# Tuning a minibinder against a nuclear transport factor 2 family protein

The starting design was a 90-residue minibinder, modelled with its four-stranded sheet and second helix against a nuclear transport factor 2 family protein from Actinomycetes.

Target: MCEGSGTVSVLDELVRMETEGWQALTTPSGADYYDEHLTANAMMAFPFGVMGREEAVESLRAGDPWASFEISEPQVVELTDDSAILVYRASAQREGAPAYTAVMTSVFVREDGRWLLAFHQQSPT

Starting design: MLELARKAMEKFVEKLKEKLDDPDIEIEVELVYESGNIFIFELKFRGHTAKVQVQLDPENPSRGVDFPVYGPGPYAKILNEVAKELRKEQ

The two are predicted to dock like this:
Amino acid sequence: MCEGSGTVSVLDELVRMETEGWQALTTPSGADYYDEHLTANAMMAFPFGVMGREEAVESLRAGDPWASFEISEPQVVELTDDSAILVYRASAQREGAPAYTAVMTSVFVREDGRWLLAFHQQSPT
Amino acid sequence: MLELARKAMEKFVEKLKEKLDDPDIEIEVELVYESGNIFIFELKFRGHTAKVQVQLDPENPSRGVDFPVYGPGPYAKILNEVAKELRKEQ
């Protein structure tokens, strides 16, 4: 049963990218992942407003790591050959704190053969 | 839940003053977002602005709380340390 398309889907690629980001954020140096994988003019949006790339990386670098996370119900909207939107549900918890749950939207673009995060938004649930 | 969120933020501010070693510092606090168990406060002090979320446990709001800190600045690390210390006290 080795027959099949043999190619990794865009959904699978972006779930891997997003999971790597969450895994990085479980460590004290998690912001380094985003410093390497954000587009030059990336933005992150929250209910209180929008952070640009440097603000977002600095905020992540100062933050306390997540103790655990779970990604579920991932879906992808392919915009072009080099751009797509990943939407999923996340549940995450810091040690000693209640779980945070939200619907996450991540816009990825491909630059020089690599997926980079161009935009991220969190909708708490 | 708002009253519990305000009391949680009062504890955050008291701890912040201790971390800054400035018990008389004036810290302006304003609620700027409220939805369900999530409250976001804007803190202004020393010419800087930071946003700190009070996230209550919806099943046990009097006991469970987290303080996600948003925004850059010279105080982001201190604010996150306050959040971490308060989580340890629960």

The binder's Y33, I40, K51 and Y70 covered a hydrophobic patch formed by target F46, P47 and F48. Binder Q55, D57 and D66 met the target loop running from R94 to A99, while helix residues N80 and R87 reached target A62 and D64.

All structures and outcomes here were computed rather than measured, with each change judged from its predicted interface. Each design was built on, and compared with, the running best. Residues are the binder's unless marked as the target's.

## Y to I at position 33, K to I at 51, V to Y at 65, R to F at 87

Y33 and K51 rested on the hydrophobic patch, V65 grazed target A97 and P98, and R87 formed a salt bridge with target D64. The design underperformed in silico. It could not be placed reliably, so removal of the salt bridge is only one possible cause.

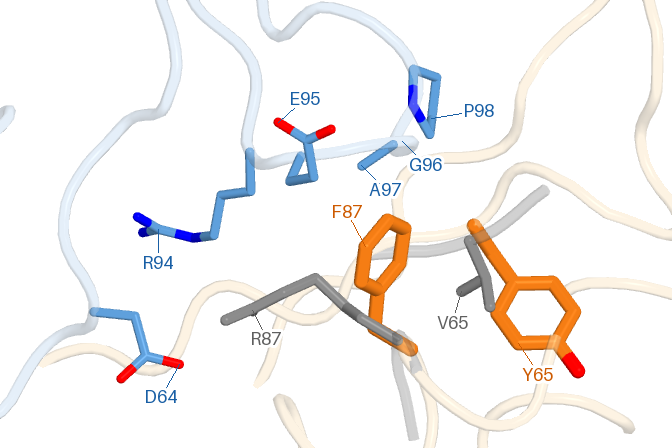
R to F at 87 and V to Y at 65 near target D64, R94 and P98, with old side chains gray, new ones orange and target residues blue. Throughout, dashed lines are the polar contacts of just the one model drawn; some don't hold up in repeat predictions, and the text doesn't count them.

## L to K at position 56, G to Y at 64

L56, on strand 3, and G64, in a loop, only brushed target P98. Predicted affinity decreased, and no dependable model of the complex emerged to explain why.

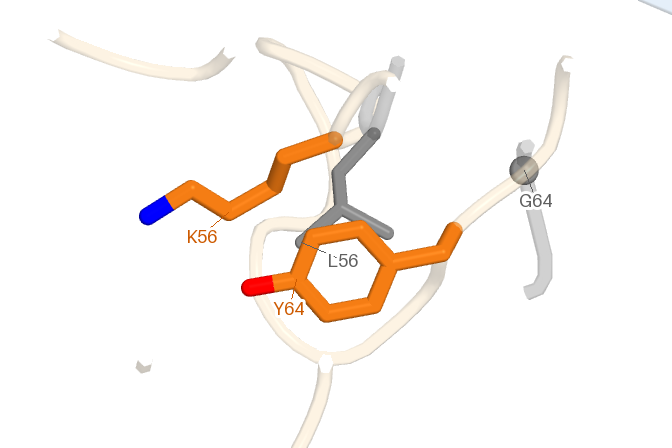
L to K at 56 and G to Y at 64, with no target residue close enough to draw.

## Y to F at position 33, K to Y at 51, Y to F at 70

All three sheet residues lay against the hydrophobic patch. The substitutions were predicted to be neutral and were not kept. Each new ring retained its predecessor's partners, suggesting that the hydroxyls at 33 and 70 were dispensable.

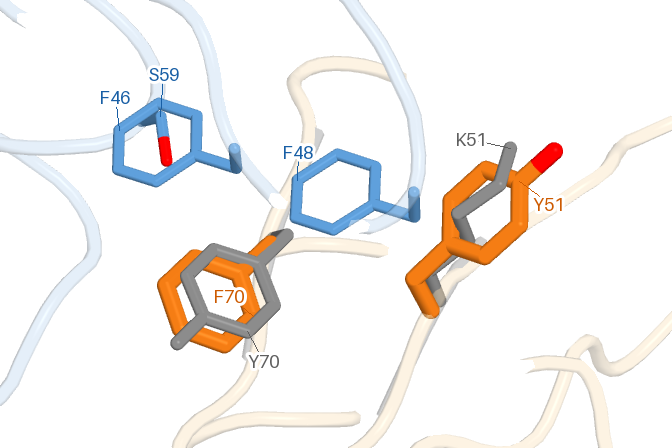
Y to F at 70 and K to Y at 51 beside target F46 and F48.

## P to Q at position 68, Y to F at 70

On strand 4, P68 scarcely reached target R94, while Y70 covered target F46 and F48. Predicted affinity increased greatly, making this the running best. Q68 hydrogen-bonded to target R94, and F70 kept both aromatic partners. Since F70 had appeared in a neutral design, glutamine's polar reach is a plausible explanation, though Q68 was never tested alone.

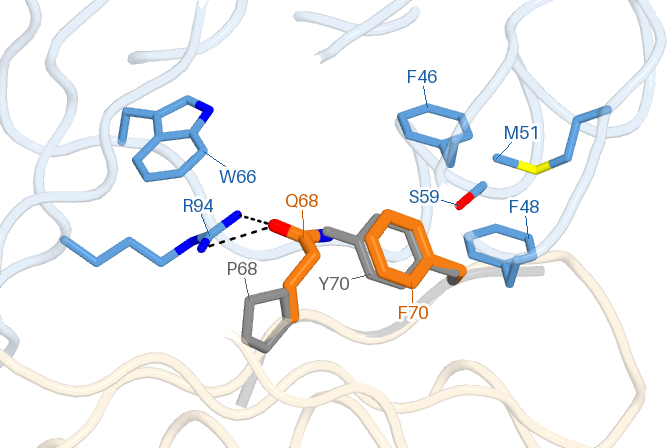
Y to F at 70 and P to Q at 68 with target F46, F48 and R94.

## V to R at position 65, F to T at 70

V65 skimmed the target loop, and F70 sat on target F46 and F48. This design underperformed badly in silico. R65 gained no contacts, T70 lost target F46, and Q68's hydrogen bond disappeared. A small polar side chain probably covered the aromatic patch poorly.

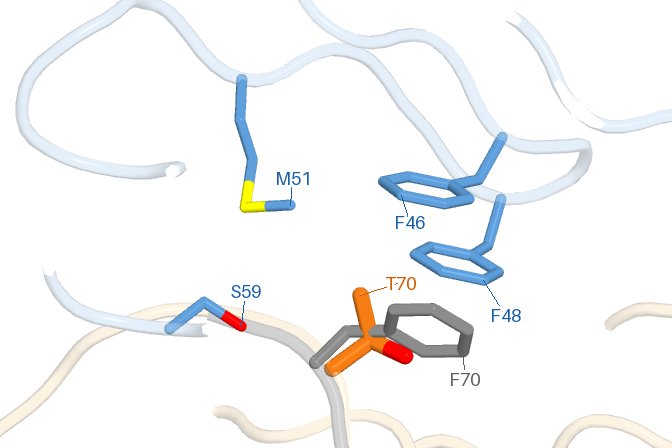
F to T at 70 facing target F46, F48 and M51.

## Y to S at position 33, I to M at 40, Q to M at 55, N to T at 80

Y33 and I40 touched the hydrophobic patch. Q55 hydrogen-bonded to the target backbone at P98 and A99, as N80 did at target A62. The combination was predicted to diminish binding. T80 kept its bond, but M55 made none, and both S33 and M40 left target P47, perhaps exposing part of the patch.

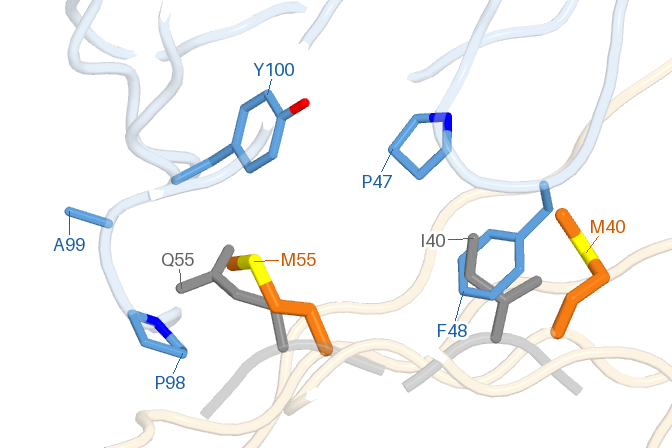
Q to M at 55 and I to M at 40 near target P47, F48, P98 and Y100.

## Y to W at position 33, I to M at 40, D to S at 66

Y33 and I40 shared target P47, and D66 paired with target R94. Predicted affinity fell sharply. W33 stayed on target P47, but M40 slipped off it. S66 could not form the salt bridge, and Q68 also lost target R94, suggesting that the aspartate helped position that arginine.

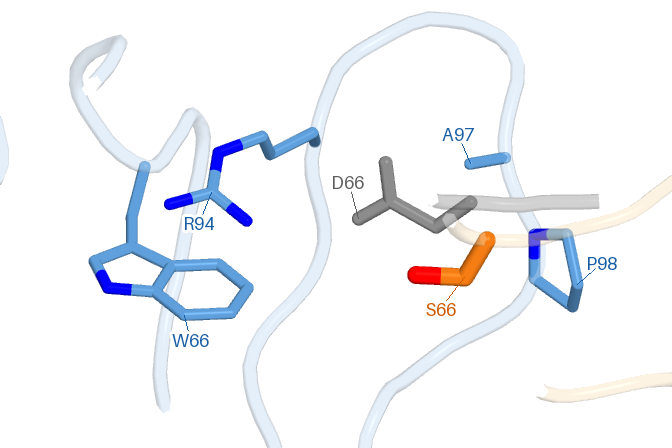
D to S at 66 beside target R94, A97 and P98.

## K to Y at position 51, Q to W at 55, G to A at 71

K51 touched target F48, Q55 met target P98 through Y100, and G71's backbone bonded to target S59. The design outperformed in silico, and all three substitutions were carried forward. Y51 and A71 preserved their contacts. W55 kept the hydrogen bonds and added packing against target W66, P98 and A99, so extra buried surface may have helped.

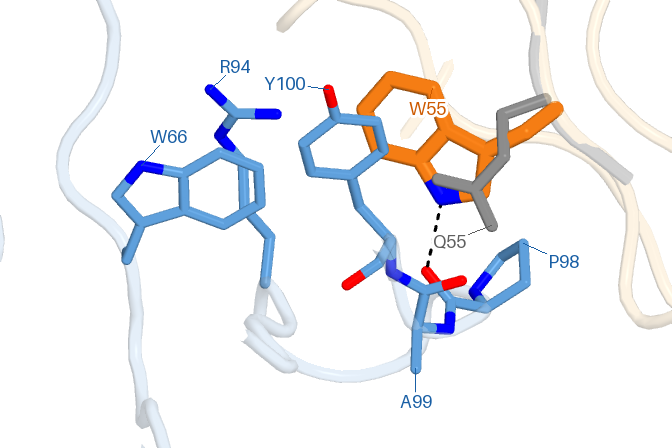
Q to W at 55 among target W66, P98, A99 and Y100.

## K to R at position 15, Y to F at 33, G to H at 64

K15, on helix 1, had no steady partner; Y33 touched target P47, and G64 grazed target P98. Predicted affinity was essentially unchanged, so the running best stood. H64 bonded to target G96's backbone and lay against target A97 and P98, but these added contacts brought no evident net benefit.

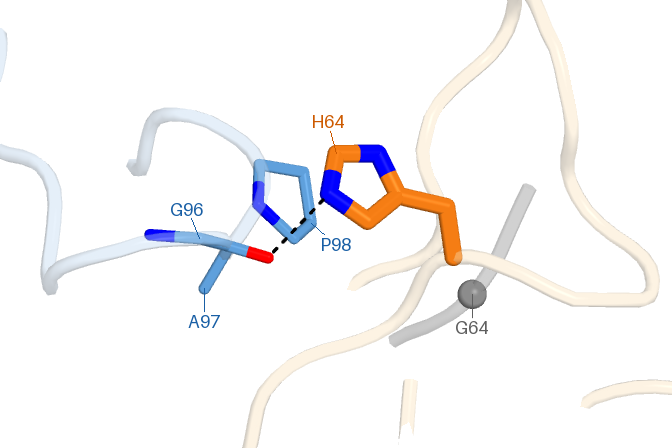
G to H at 64 alongside target G96, A97 and P98.

## Q to I at position 53, V to Y at 65, F to V at 70, R to W at 87

Q53 and V65 were peripheral, F70 covered target F46, F48 and M51, and R87 paired with target D64. The set was predicted to be strongly deleterious. I53 reached target F46 and V70 kept its partners, but the salt bridge at 87 and Q68's bond vanished. Added hydrophobic contact apparently could not compensate.

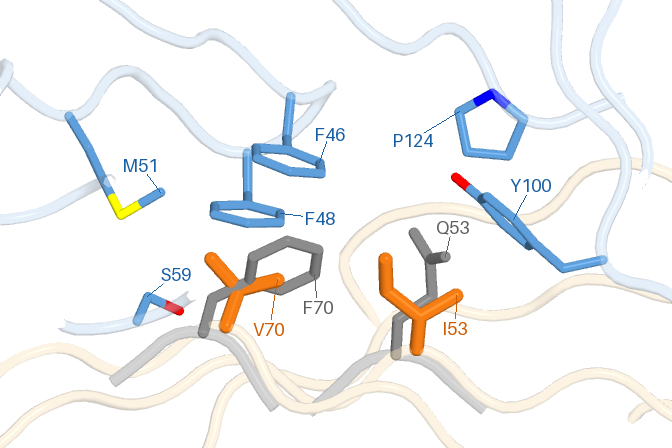
F to V at 70 and Q to I at 53 near target F46, F48 and M51.

## V to L at position 65, A to W at 76

V65 lightly touched the target loop, and A76, on helix 2, just reached target A62. Predicted affinity decreased steeply. L65 remained peripheral, while W76 pressed against target A62 and contacts with target M51, S59 and A99 were lost. The bulky ring may have wedged the surfaces apart.

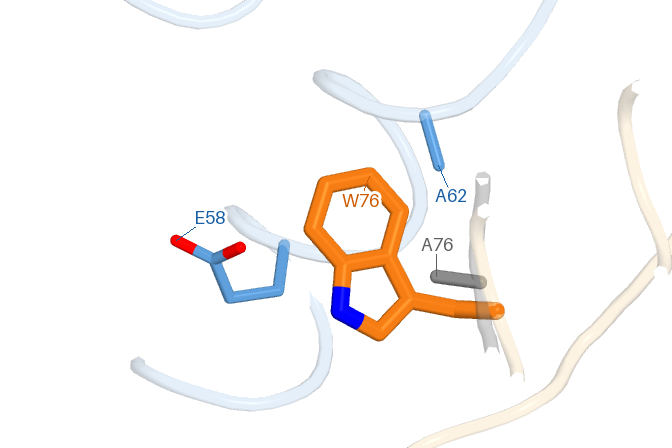
A to W at 76 beside target E58 and A62.

## Y to F at position 33, L to V at 56, D to Y at 66, F to I at 70

Y33 and F70 lay on the hydrophobic patch, L56 brushed target P98, and D66 paired with target R94. In silico, the design underperformed by a wide margin. Y66 offered that arginine only a hydrogen bond, and W55 lost its bonds to the target backbone. Losing the charge at 66 or the ring at 70 could have contributed.

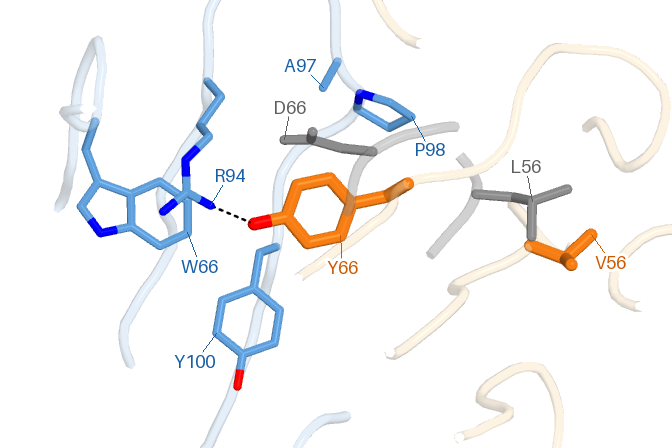
D to Y at 66 and L to V at 56 with target R94, A97 and P98.

## L to A at position 56, G to K at 64, F to V at 67, R to Y at 87

L56 and G64 skirted target P98, F67's backbone bonded to target R94, and R87 paired with target D64. These substitutions were predicted to be deleterious. V67 kept the backbone bond, while Y87 traded the salt bridge for a bond to target E95's backbone. That trade, or poorer support from smaller sheet residues, may explain the drop.

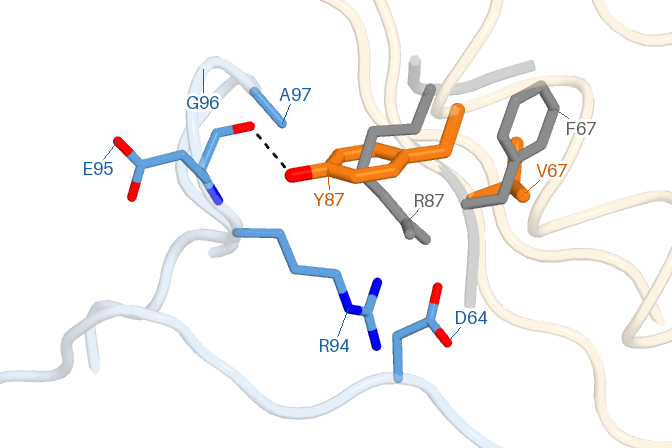
R to Y at 87 and F to V at 67 near target D64, R94 and E95.

## I to N at position 38, Q to L at 53, W to Y at 55

I38 rested on target P124, Q53 grazed it, and W55 spanned target W66 and P98 through Y100. The predicted effect was neutral, and nothing was kept. N38 bonded to target T125's backbone and L53 met target P124, possibly offsetting the loss of polar contacts with target R94 from D66, F67 and Q68.

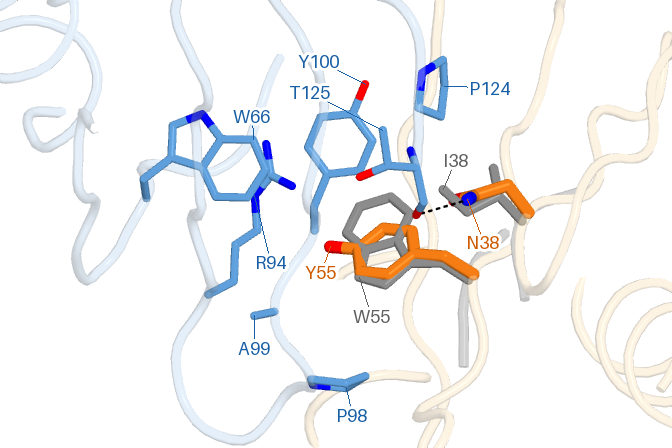
W to Y at 55 and I to N at 38 with target W66, Y100, P124 and T125.

## Y to F at position 33, W to N at 55, G to H at 64, P to A at 72

Y33 touched target P47, W55 lay across the target loop, G64 grazed it, and P72 met target M51 and E55. Together the substitutions were predicted to boost binding, giving a new running best. N55 bonded to target A99's backbone, H64 engaged target G96 through P98, and A72 touched target E55 and E58. F33 and H64 had appeared in a neutral design, so the gain may have depended on N55, A72 or the combination.

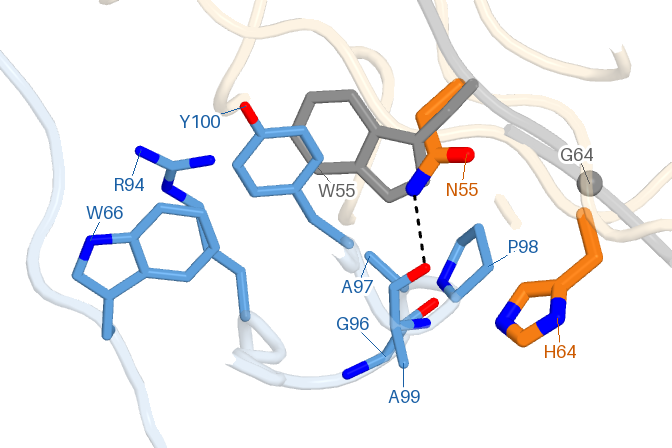
W to N at 55 and G to H at 64 along target G96 through Y100.

## F to Y at position 33, H to G at 64, A to G at 71, A to P at 72

F33 touched target P47, H64 held the target loop, and A71 and A72 met target E55, E58 and S59. Restoring the starting residues greatly decreased predicted affinity. G64 gave up the histidine's hydrogen bond and packing, while the other three kept their partners. H64 may matter more when residue 55 is small.

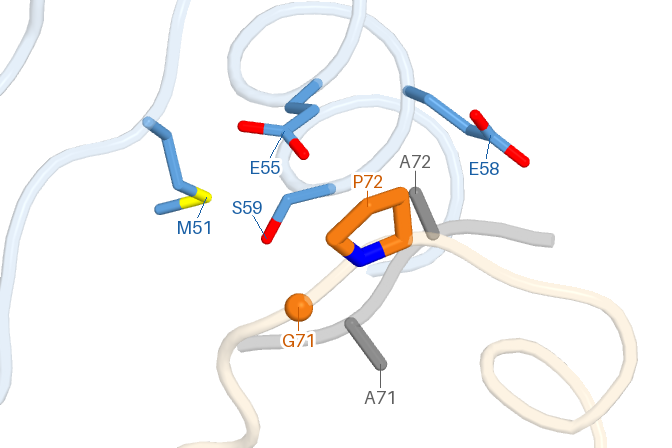
A to P at 72 and A to G at 71 beside target E55, E58 and S59.

## What this target wants from a binder

The best design overall carried F33, Y51, N55, H64, Q68, F70, A71 and A72. It far outperformed the start in silico, with a confidently predicted interface.

Final design: MLELARKAMEKFVEKLKEKLDDPDIEIEVELVFESGNIFIFELKFRGHTAYVQVNLDPENPSRHVDFQVFAAGPYAKILNEVAKELRKEQ

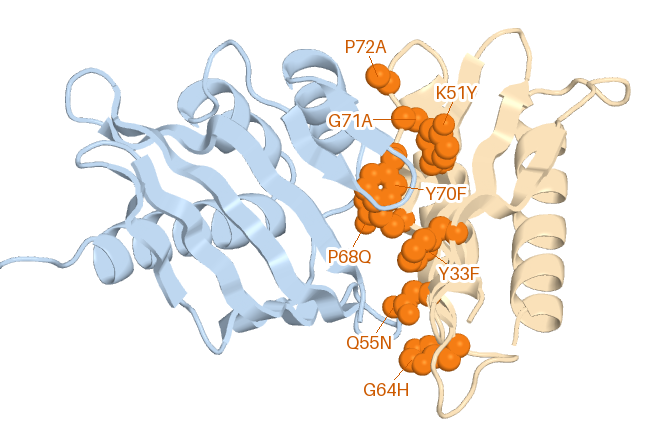
The final complex, with the target pale blue, the binder pale orange and side chains that differ from the start as orange spheres.

The predictions favor hydrophobic cover for target F46, P47, F48 and M51 from binder positions 33, 40, 51 and 70, especially an aromatic ring at 70. Around target R94 and D64, they favor polar and charged partners: aspartate at 66, glutamine at 68 and arginine at 87. Along the backbone of target G96 through A99, they favor hydrogen-bonding side chains, with glutamine or tryptophan serving at 55, or asparagine alongside histidine at 64.

The predictions argue against removing the ring at 70, removing the charges at 66 or 87, or adding bulk at 76. Every design that did so underperformed, as did all that altered L56 or V65, although each also carried other substitutions.